Researcher: The target is a DUF2262 domain-containing protein from Mucilaginibacter.

Target sequence: MNLSFNAETGDFEGIATYNDKQYSMTLVDFEAEHMQKATDLATQINNWLNEGLESVKQFTATSLIKLKNESWLDEDQPLVSEDVFINTIELDGVLVFSDGSFEVYFDDNDLFWGHTIKVDIDQSFEIEGANLWG

Starting minibinder: MSLKEEAREVLKKAGKKMKELKKKAKENGEKYYYIQIYANKLMELMEKNEEKYKEEIKYAIKILKELLK

In silico complex, binder last:
């Protein structure tokens, strides 16, 4: 994975790939001279996502399906199944902290009217929660 | 229009506007940032207790409407 250091923000930035689709990766709170450490972590997370993204999507659907169907349906919209939810959201980006925890962002593809979905994952790769974001 | 209906309408517009700004590579612009902040605030308040936070909800709606002009 090729990262660049943005001196204006103090972040490492890169583009990663999952199933021929690109997503952004940003790494925060690293020292500028620690390019190799940031690169190793970014690669580890991308490898993990290539194996586990479907599980992350399933967790997200299970966590948010009630919210979708109770509060975020349009007029006359039928209920959404977990399978439809999973197949609608798309990986958009990842924000990585220097302690090894990270946030996975999904494009909602209008499930939540254009509001992003954020999934919090700890340094041991345990999913902590899924919420609407912004 | 009820407060709930008004909040839902403004959240729809906010989501669409943020998508538009992101496509134009303006995701970190001042307008994008403030829409994001107030949309997050409104969603949080609506989930906690609509009646208790009625005035805060009204304020967030007002600010989002200005930002969406």
């Amino acid at each position: 994975m090729n990262l660049s250091f943005n001196a204006e923000t103090g972040d490492f930035e890169g583009i990663a790939t999952y199933n021929d689709k690109q997503y952004s990766m940003t790494l925060v709170d690293f020292e500028a001279e620690h390019m190799q450490k940031a690169t190793d972590l970014a690669t580890q997370i991308n490898n993990w996502l290539n194996e586990g993204l479907e599980s992350v999507k399933q967790f997200t659907a299970t966590s948010l399906i009630k919210l979708k169907n109770e509060s975020w349906l349009d007029e006359d919209q039928p209920l959404v199944s977990e399978d439809v939810f999973i197949n609608t959201i798309e990986l958009d980006g990842v924000l990585v902290f220097s302690d090894g925890s990270f946030e996975v962002y999904f494009d909602d593809n209008d499930l939540f009217w254009g509001h992003t979905i954020k999934v919090d994952i700890d340094q041991s790769f345990e999913i902590e929660g899924a919420n609407l974001w912004g | 229009m009820s407060l709930k209906e008004e909040a839902r309408e403004v959240l729809k517009k906010a989501g669409k506007k943020m998508k538009e700004l992101k496509k134009k590579a303006k995701e970190n612009g001042e307008k994008y940032y403030y829409i994001q902040i107030y949309a997050n605030k409104l969603m949080e308040l609506m989930e906690k207790n609509e009646e208790k936070y009625k005035e805060e909800i009204k304020y967030a709606i007002k600010i989002l409407k200005e930002l969406l002009k």

Modeller: All structures and outcomes here come from computation, so they describe predicted binding rather than anything measured.

Researcher: What happens if the binder changes glutamine 36 to tryptophan and methionine 43 to valine? Both are on helix 2, where Gln36 meets the target's Gly134 and Met43 lies against its Trp72, His115, Leu132 and Gly134.

Modeller: The pair is predicted to be harmful. No reliable binding position emerges. Tryptophan may crowd the target, or valine may be too short to fill methionine's place.

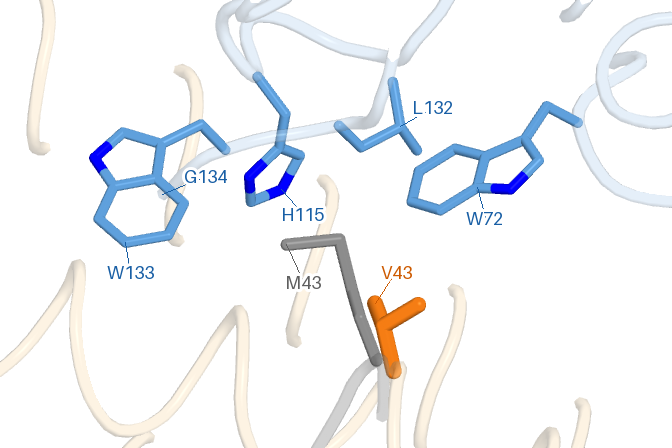
Methionine 43 to valine, overlaid on the earlier pose near Trp72, His115 and Leu132, with old side chains gray, new ones orange and target residues blue. In every panel, a dashed line is a polar contact in that particular model; only those that persist from model to model count as bonds in the text.

Researcher: And alanine 39 to serine with asparagine 40 to serine? On helix 2, Ala39 grazes the target's His115 and Gly134, while Asn40 hydrogen-bonds to the Gly134 backbone.

Modeller: Predicted binding is greatly improved, and this becomes the working design. Ser39 still makes only light contact. Ser40 keeps the hydrogen bond and, along with the binder's Gln36, now rests against the target's Trp133. A smaller polar side chain may let the helix settle closer, though neither edit can claim the credit alone.

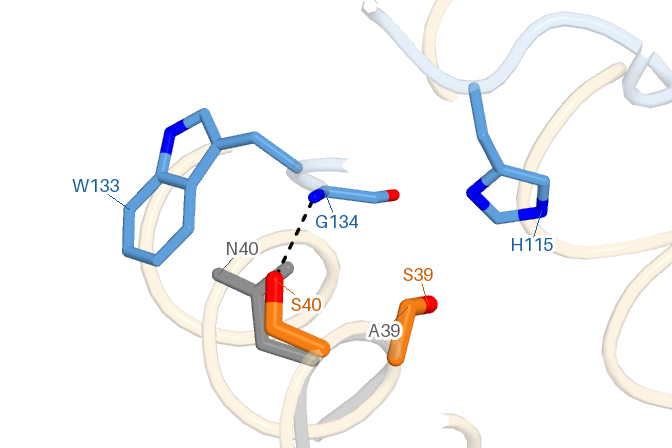
Asparagine 40 to serine and alanine 39 to serine beside the target's His115, Trp133 and Gly134.

Researcher: On helix 1, what about alanine 14 to methionine and lysine 19 to glutamate? Ala14 brushes the target's His115; Lys19 forms a salt bridge with its Asp110 and contacts Gly114.

Modeller: That is predicted to be strongly deleterious, leaving no dependable pose. Glutamate would bring negative charge toward Asp110, and methionine may not fit where alanine did.

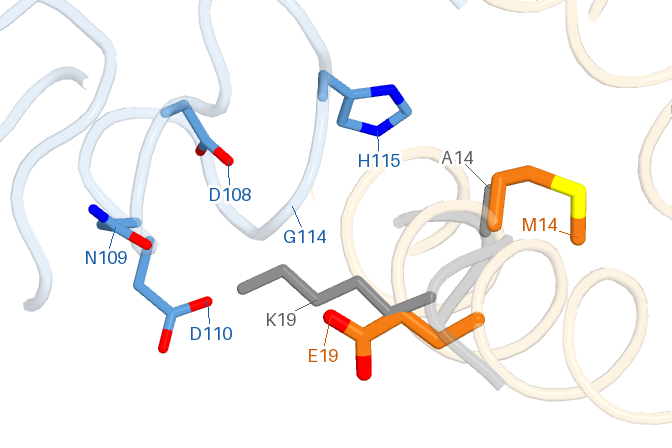
Lysine 19 to glutamate and alanine 14 to methionine near the target's Asp110, Gly114 and His115.

Researcher: Consider lysine 22 to arginine and glutamate 47 to phenylalanine. Lys22, on helix 1, pairs with the target's Asp92, and Glu47, on helix 2, just reaches its Leu67.

Modeller: Predicted binding is essentially unchanged, so the working design stays. Arg22 trades the salt bridge for a hydrogen bond to the target's Gly114 backbone, suggesting the bridge is replaceable. Phe47 makes little more of Leu67 than glutamate did.

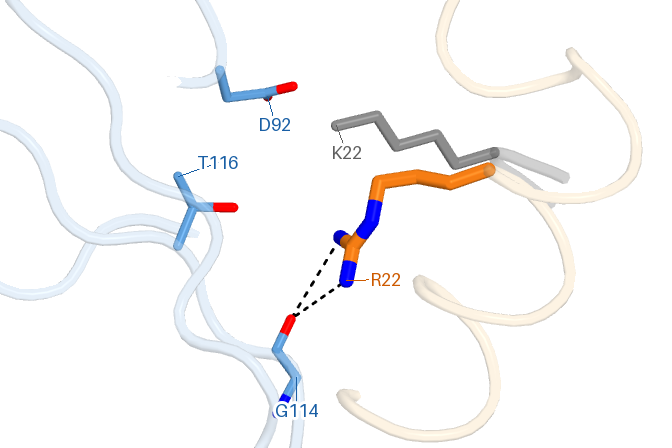
Lysine 22 to arginine with the target's Asp92, Gly114 and Thr116.

Researcher: How about methionine 18 to lysine and lysine 19 to asparagine? These helix 1 neighbours cover a stretch of the target: Met18 touches His115 and Gly134, and Lys19 reaches Asp110 and Gly114.

Modeller: The design underperforms badly in silico. Lys18 keeps Gly134 and hydrogen-bonds to the Gly114 backbone but leaves His115, while Asn19 only skims Gly114. The binder's Met43 picks up Trp133. Losing both a nonpolar contact and the Asp110 salt bridge probably outweighs those gains.

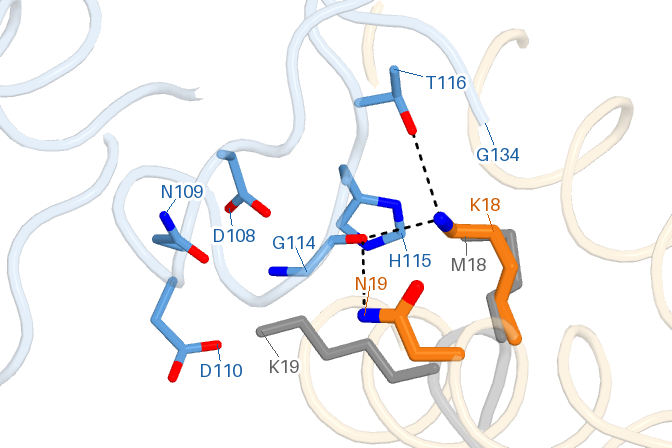
Methionine 18 to lysine and lysine 19 to asparagine near the target's Asp110, Gly114, His115 and Gly134.

Researcher: Take arginine 8 to lysine and lysine 16 to leucine, both on helix 1. Arg8 hydrogen-bonds to the backbone of the target's Ser71 and Leu73 and leans on Trp113, which Lys16 only grazes.

Modeller: It is inferior by the score. Lys8 touches Ser71 and Trp113 without the hydrogen bonds, and Leu16 stays marginal. Although Met43 gains Trp133, the binder's Leu11, Lys19 and Lys22 lose contact with Trp113, Gly114 and Asp92, respectively. Helix 1 may be seated less well overall.

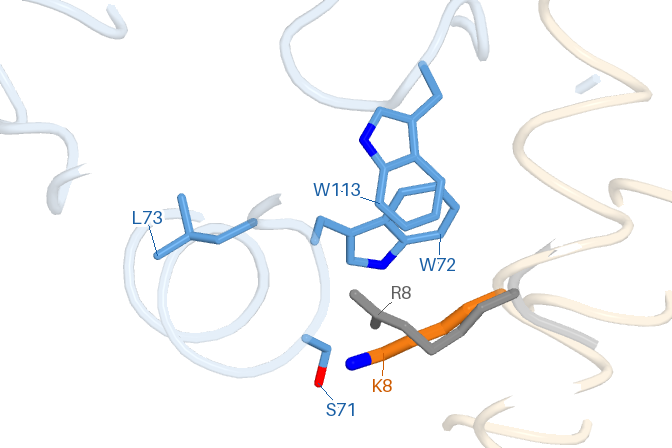
Arginine 8 to lysine beside the target's Ser71, Leu73 and Trp113.

Researcher: What of serine 40 to asparagine with glutamate 50 to proline? Ser40 contacts the target's Trp133 and bonds to its Gly134 backbone. Glu50 sits in a binder loop with no lasting target contact.

Modeller: Predicted binding is sharply reduced, and the binder finds no convincing placement. That fits a preference for serine at 40, but proline could also distort the loop after helix 2.

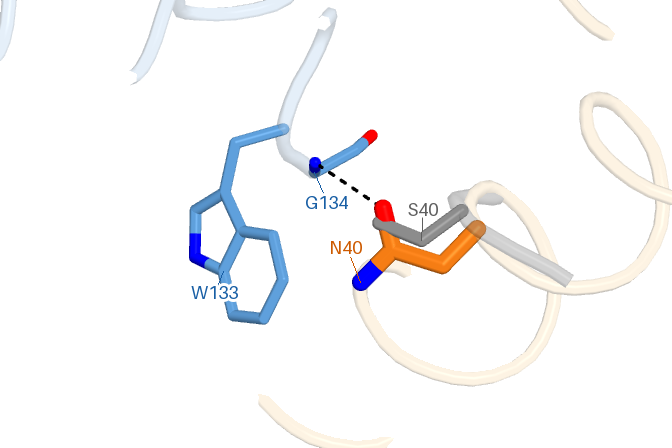
Serine 40 to asparagine next to the target's Trp133 and Gly134.

Researcher: Suppose we change lysine 12 to phenylalanine and glutamine 36 to tyrosine. Lys12, on helix 1, makes a salt bridge to the target's Asp74 and lies along Trp113. Gln36 contacts its Trp133 and Gly134.

Modeller: These edits are predicted to be very harmful. Phe12 retains Trp113 but cannot pair with Asp74, and Tyr36 finds no new partners. Met43 again gains Trp133, while Leu11, Lys19 and Lys22 lose the same contacts as with the edits at 8 and 16. The missing charge and the added bulk are both plausible causes.

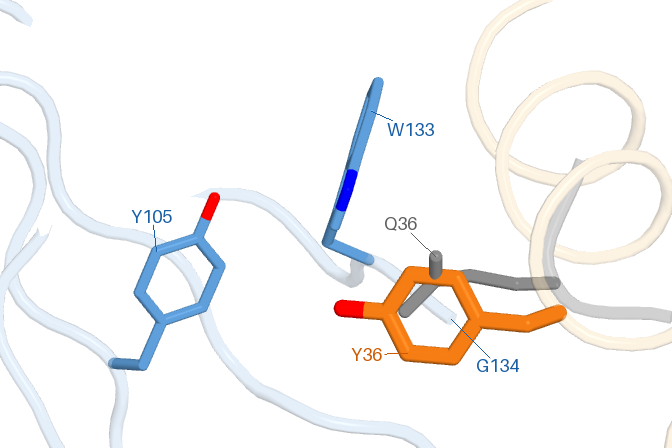
Glutamine 36 to tyrosine among the target's Tyr105, Trp133 and Gly134.

Researcher: And methionine 43 to isoleucine with glutamate 47 to glutamine? Met43 now sits against the target's Trp72, His115 and Leu132, and Glu47 is at the fringe of its Leu67.

Modeller: The combination is predicted to be beneficial and becomes the working design, keeping both serines. Ile43 holds the same partners, and Gln47 makes fuller contact with Leu67. Isoleucine may fill this largely nonpolar patch with less flexibility than methionine, and an uncharged glutamine may sit more comfortably beside leucine. Their contributions cannot be separated.

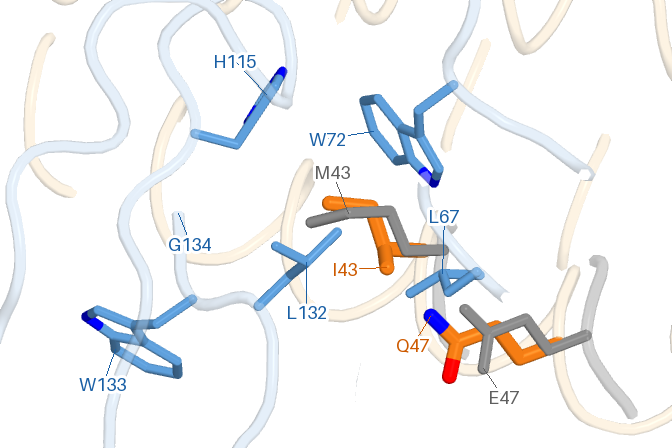
Methionine 43 to isoleucine and glutamate 47 to glutamine with the target's Leu67, Trp72, His115 and Leu132.

Researcher: What if glutamine 36 to tyrosine comes with lysine 52 to glutamate? Gln36 still meets the target's Trp133 and Gly134, while Lys52, on helix 3, has no consistent partner on the target.

Modeller: It is far inferior by the score. Tyr36 keeps those neighbours, but the binder's Arg8 loses its backbone hydrogen bonds and Met18 leaves the target's Gly134. Every design with a large ring at 36 has suffered, so bulk there may displace the binder, although each carried another edit.

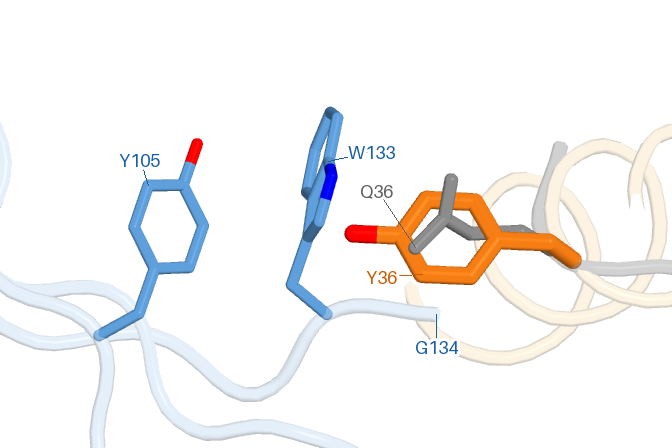
Glutamine 36 to tyrosine beside the target's Tyr105, Trp133 and Gly134.

Researcher: How does arginine 8 to methionine fare with lysine 48 to glutamate? Arg8 engages the target's Ser71, Leu73 and Trp113; Lys48, on helix 2, makes no regular target contact.

Modeller: The pair is predicted to be neutral and is not kept. Met8 nestles against the target's Ser71, Trp72 and Trp113. The binder's Lys4 gains a hydrogen bond to Ser71, while Lys22 lets go of Asp92. Nonpolar contact with the tryptophans may compensate for arginine's lost hydrogen bonds.

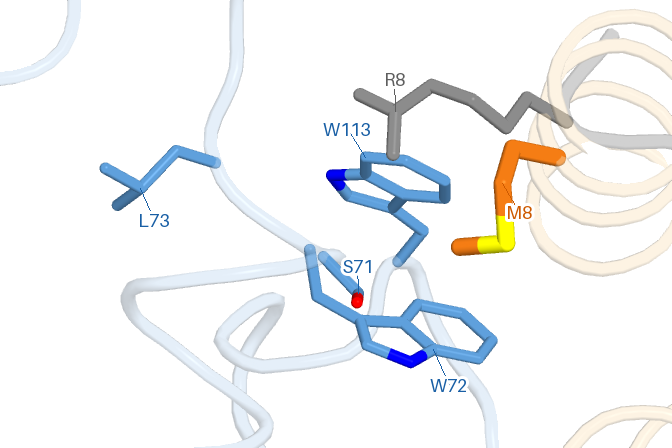
Arginine 8 to methionine with the target's Ser71, Trp72, Leu73 and Trp113.

Researcher: And arginine 8 to methionine with glycine 29 to proline? Arg8 starts with the same target partners, and Gly29, in the loop before helix 2, has no steady ones.

Modeller: Here predicted binding is reduced. Met8 sits as before and the Asp92 bridge again disappears, but the binder's Lys4 gains no hydrogen bond. Since methionine was tolerated previously, proline is the likelier cause, perhaps by straining a turn that needs glycine's flexibility.

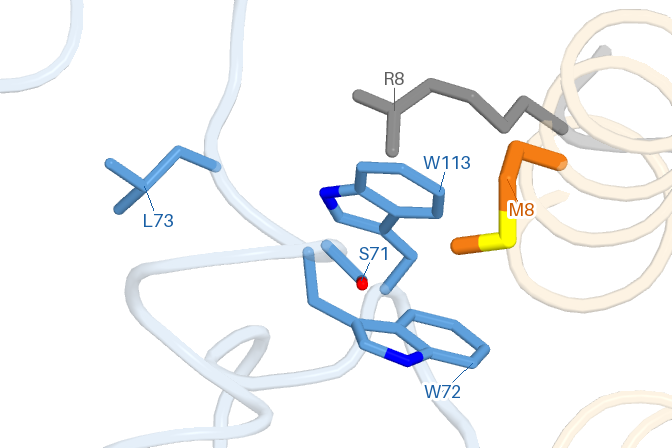
Arginine 8 to methionine near the target's Ser71, Trp72 and Trp113.

Researcher: What about arginine 8 to methionine with lysine 24 to asparagine? Arg8 again begins at the target's Ser71, Leu73 and Trp113, whereas Lys24 is on helix 1 outside the interface.

Modeller: This is predicted to be harmless, with no gain to carry forward. Met8 meets Ser71 and both tryptophans, and Lys4 bonds to Ser71. The binder's Lys19, Lys22 and Ile43 lose Gly114, Asp92 and His115, respectively, so those individual contacts seem dispensable here.

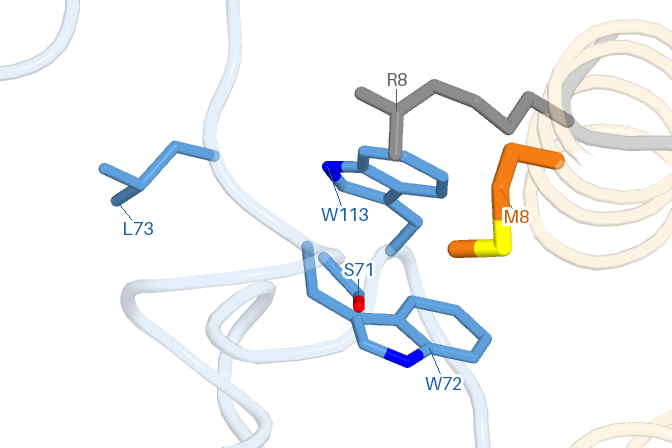
Arginine 8 to methionine against the target's Ser71, Trp72 and Trp113.

Researcher: Consider lysine 12 to glutamate and serine 39 to glycine. Lys12 reaches the target's Asp74 and Trp113, and Ser39 now rests on its Gly134.

Modeller: The design underperforms by a wide margin in silico, with no trustworthy pose. Glutamate would probably repel Asp74, while glycine removes a side chain from the interface and may loosen helix 2.

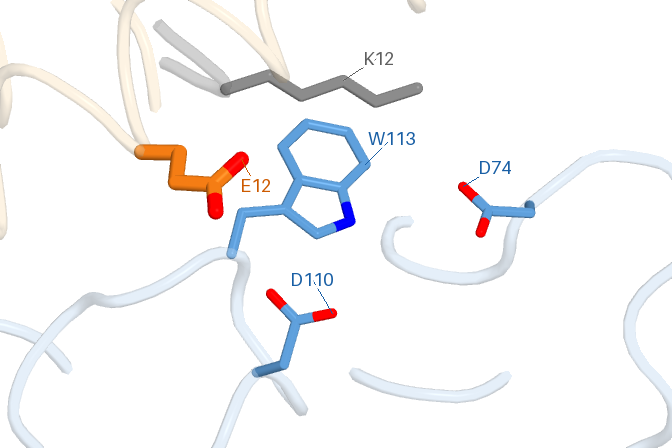
Lysine 12 to glutamate near the target's Asp74, Asp110 and Trp113.

Researcher: And lysine 24 to asparagine with lysine 31 to arginine? They lie on helices 1 and 2, and neither stays in touch with the target.

Modeller: Predicted binding is about unchanged, so neither edit is adopted. The new side chains also remain clear of the target, which probably explains the tolerance. The binder's Lys19 loses its contact with Gly114 at no evident cost.

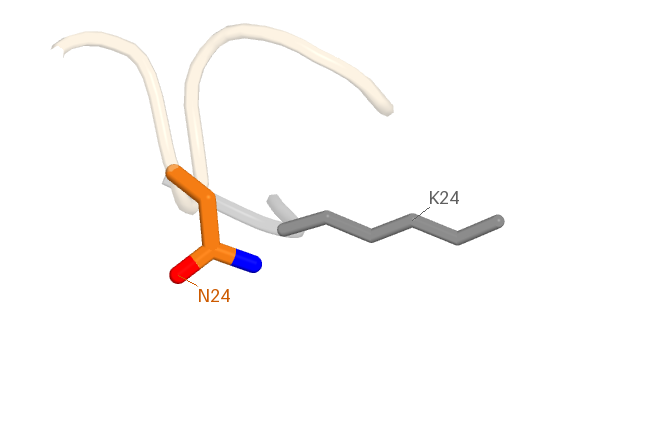
Lysine 24 to asparagine, with no target residue near enough to draw.

Researcher: What follows from arginine 8 to proline and leucine 11 to arginine? Arg8 has its usual partners, and Leu11, also on helix 1, lies against the target's Trp72 and makes a backbone hydrogen bond with its His115.

Modeller: They are predicted to be severely deleterious, and the binder adopts a different pose. Pro8 touches only Trp113, while Arg11 bonds to the Ser71 backbone and contacts Trp72 and Trp113. Proline may disrupt the helix, and arginine puts charge where a nonpolar side chain sat.

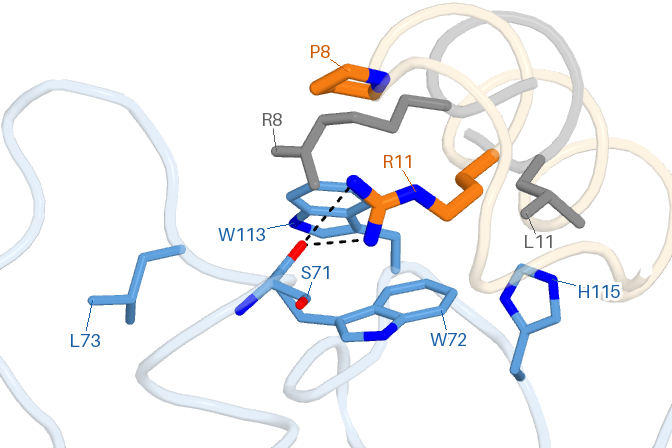
Leucine 11 to arginine and arginine 8 to proline near the target's Ser71, Trp72, Trp113 and His115.

Researcher: How about lysine 16 to asparagine and methionine 18 to phenylalanine? Lys16 skims the target's Trp113, and Met18 lies against its His115 and Gly134.

Modeller: Predicted binding is greatly reduced. Both replacements keep the same neighbours. The binder's Lys22 gains a salt bridge to the target's Asp107, and Ser39 swaps its packing on Gly134 for hydrogen bonds to His115 and the Gly134 backbone. These contacts do not explain the drop, though a rigid ring may fit poorly at 18.

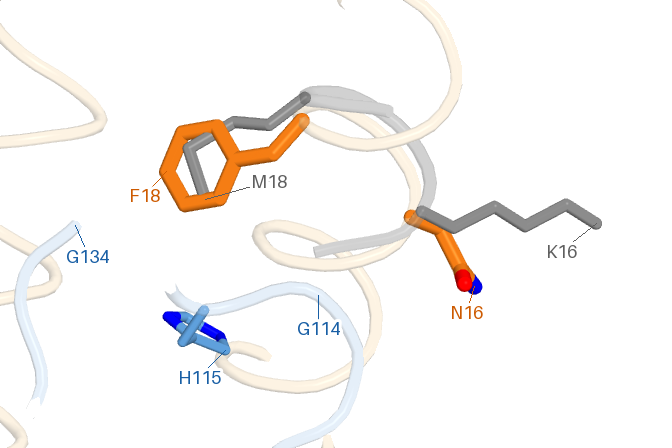
Methionine 18 to phenylalanine and lysine 16 to asparagine near the target's Gly114, His115 and Gly134.

Researcher: Which design comes out best overall?

Modeller: The working design carrying alanine 39 to serine, asparagine 40 to serine, methionine 43 to isoleucine and glutamate 47 to glutamine. It is far superior to the start by the score, and its interface is predicted with confidence.

Final sequence: MSLKEEAREVLKKAGKKMKELKKKAKENGEKYYYIQIYSSKLIELMQKNEEKYKEEIKYAIKILKELLK

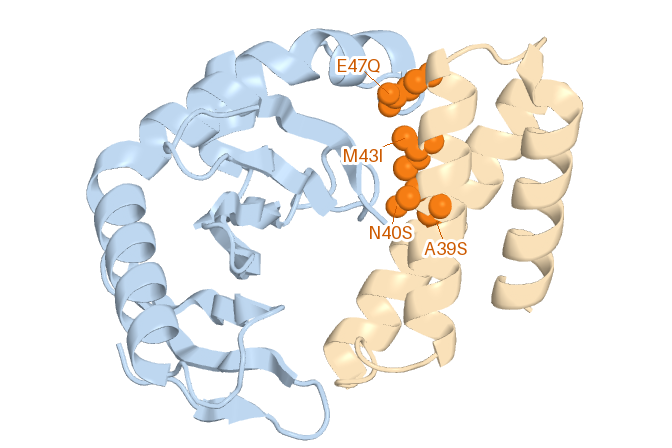
The final complex, with the target pale blue, the binder pale orange and side chains that differ from the start as orange spheres.

Researcher: So what does this target want from a binder?

Modeller: The predictions favor two helices with complementary jobs, though paired edits make single-position preferences tentative. On helix 1, they favor lysines at 12 and 19 facing the target's Asp74 and Asp110, leucine at 11 against Trp72, and flexible methionine at 18 against His115 and Gly134. Position 8 accepts arginine or methionine beside Trp113, and the salt bridge from 22 appears optional.

On helix 2, they favor Gln36, Ile37 and small serines at 39 and 40 around the target's Trp133 and Gly134. Isoleucine suits 43, against Trp72, His115 and Leu132, and uncharged glutamine suits 47, beside Leu67.

They argue against losing the positive charge at binder positions 12 or 19, adding large rings at 18 or 36, placing charge at 11 or 18, and introducing proline at 8, 29 or 50.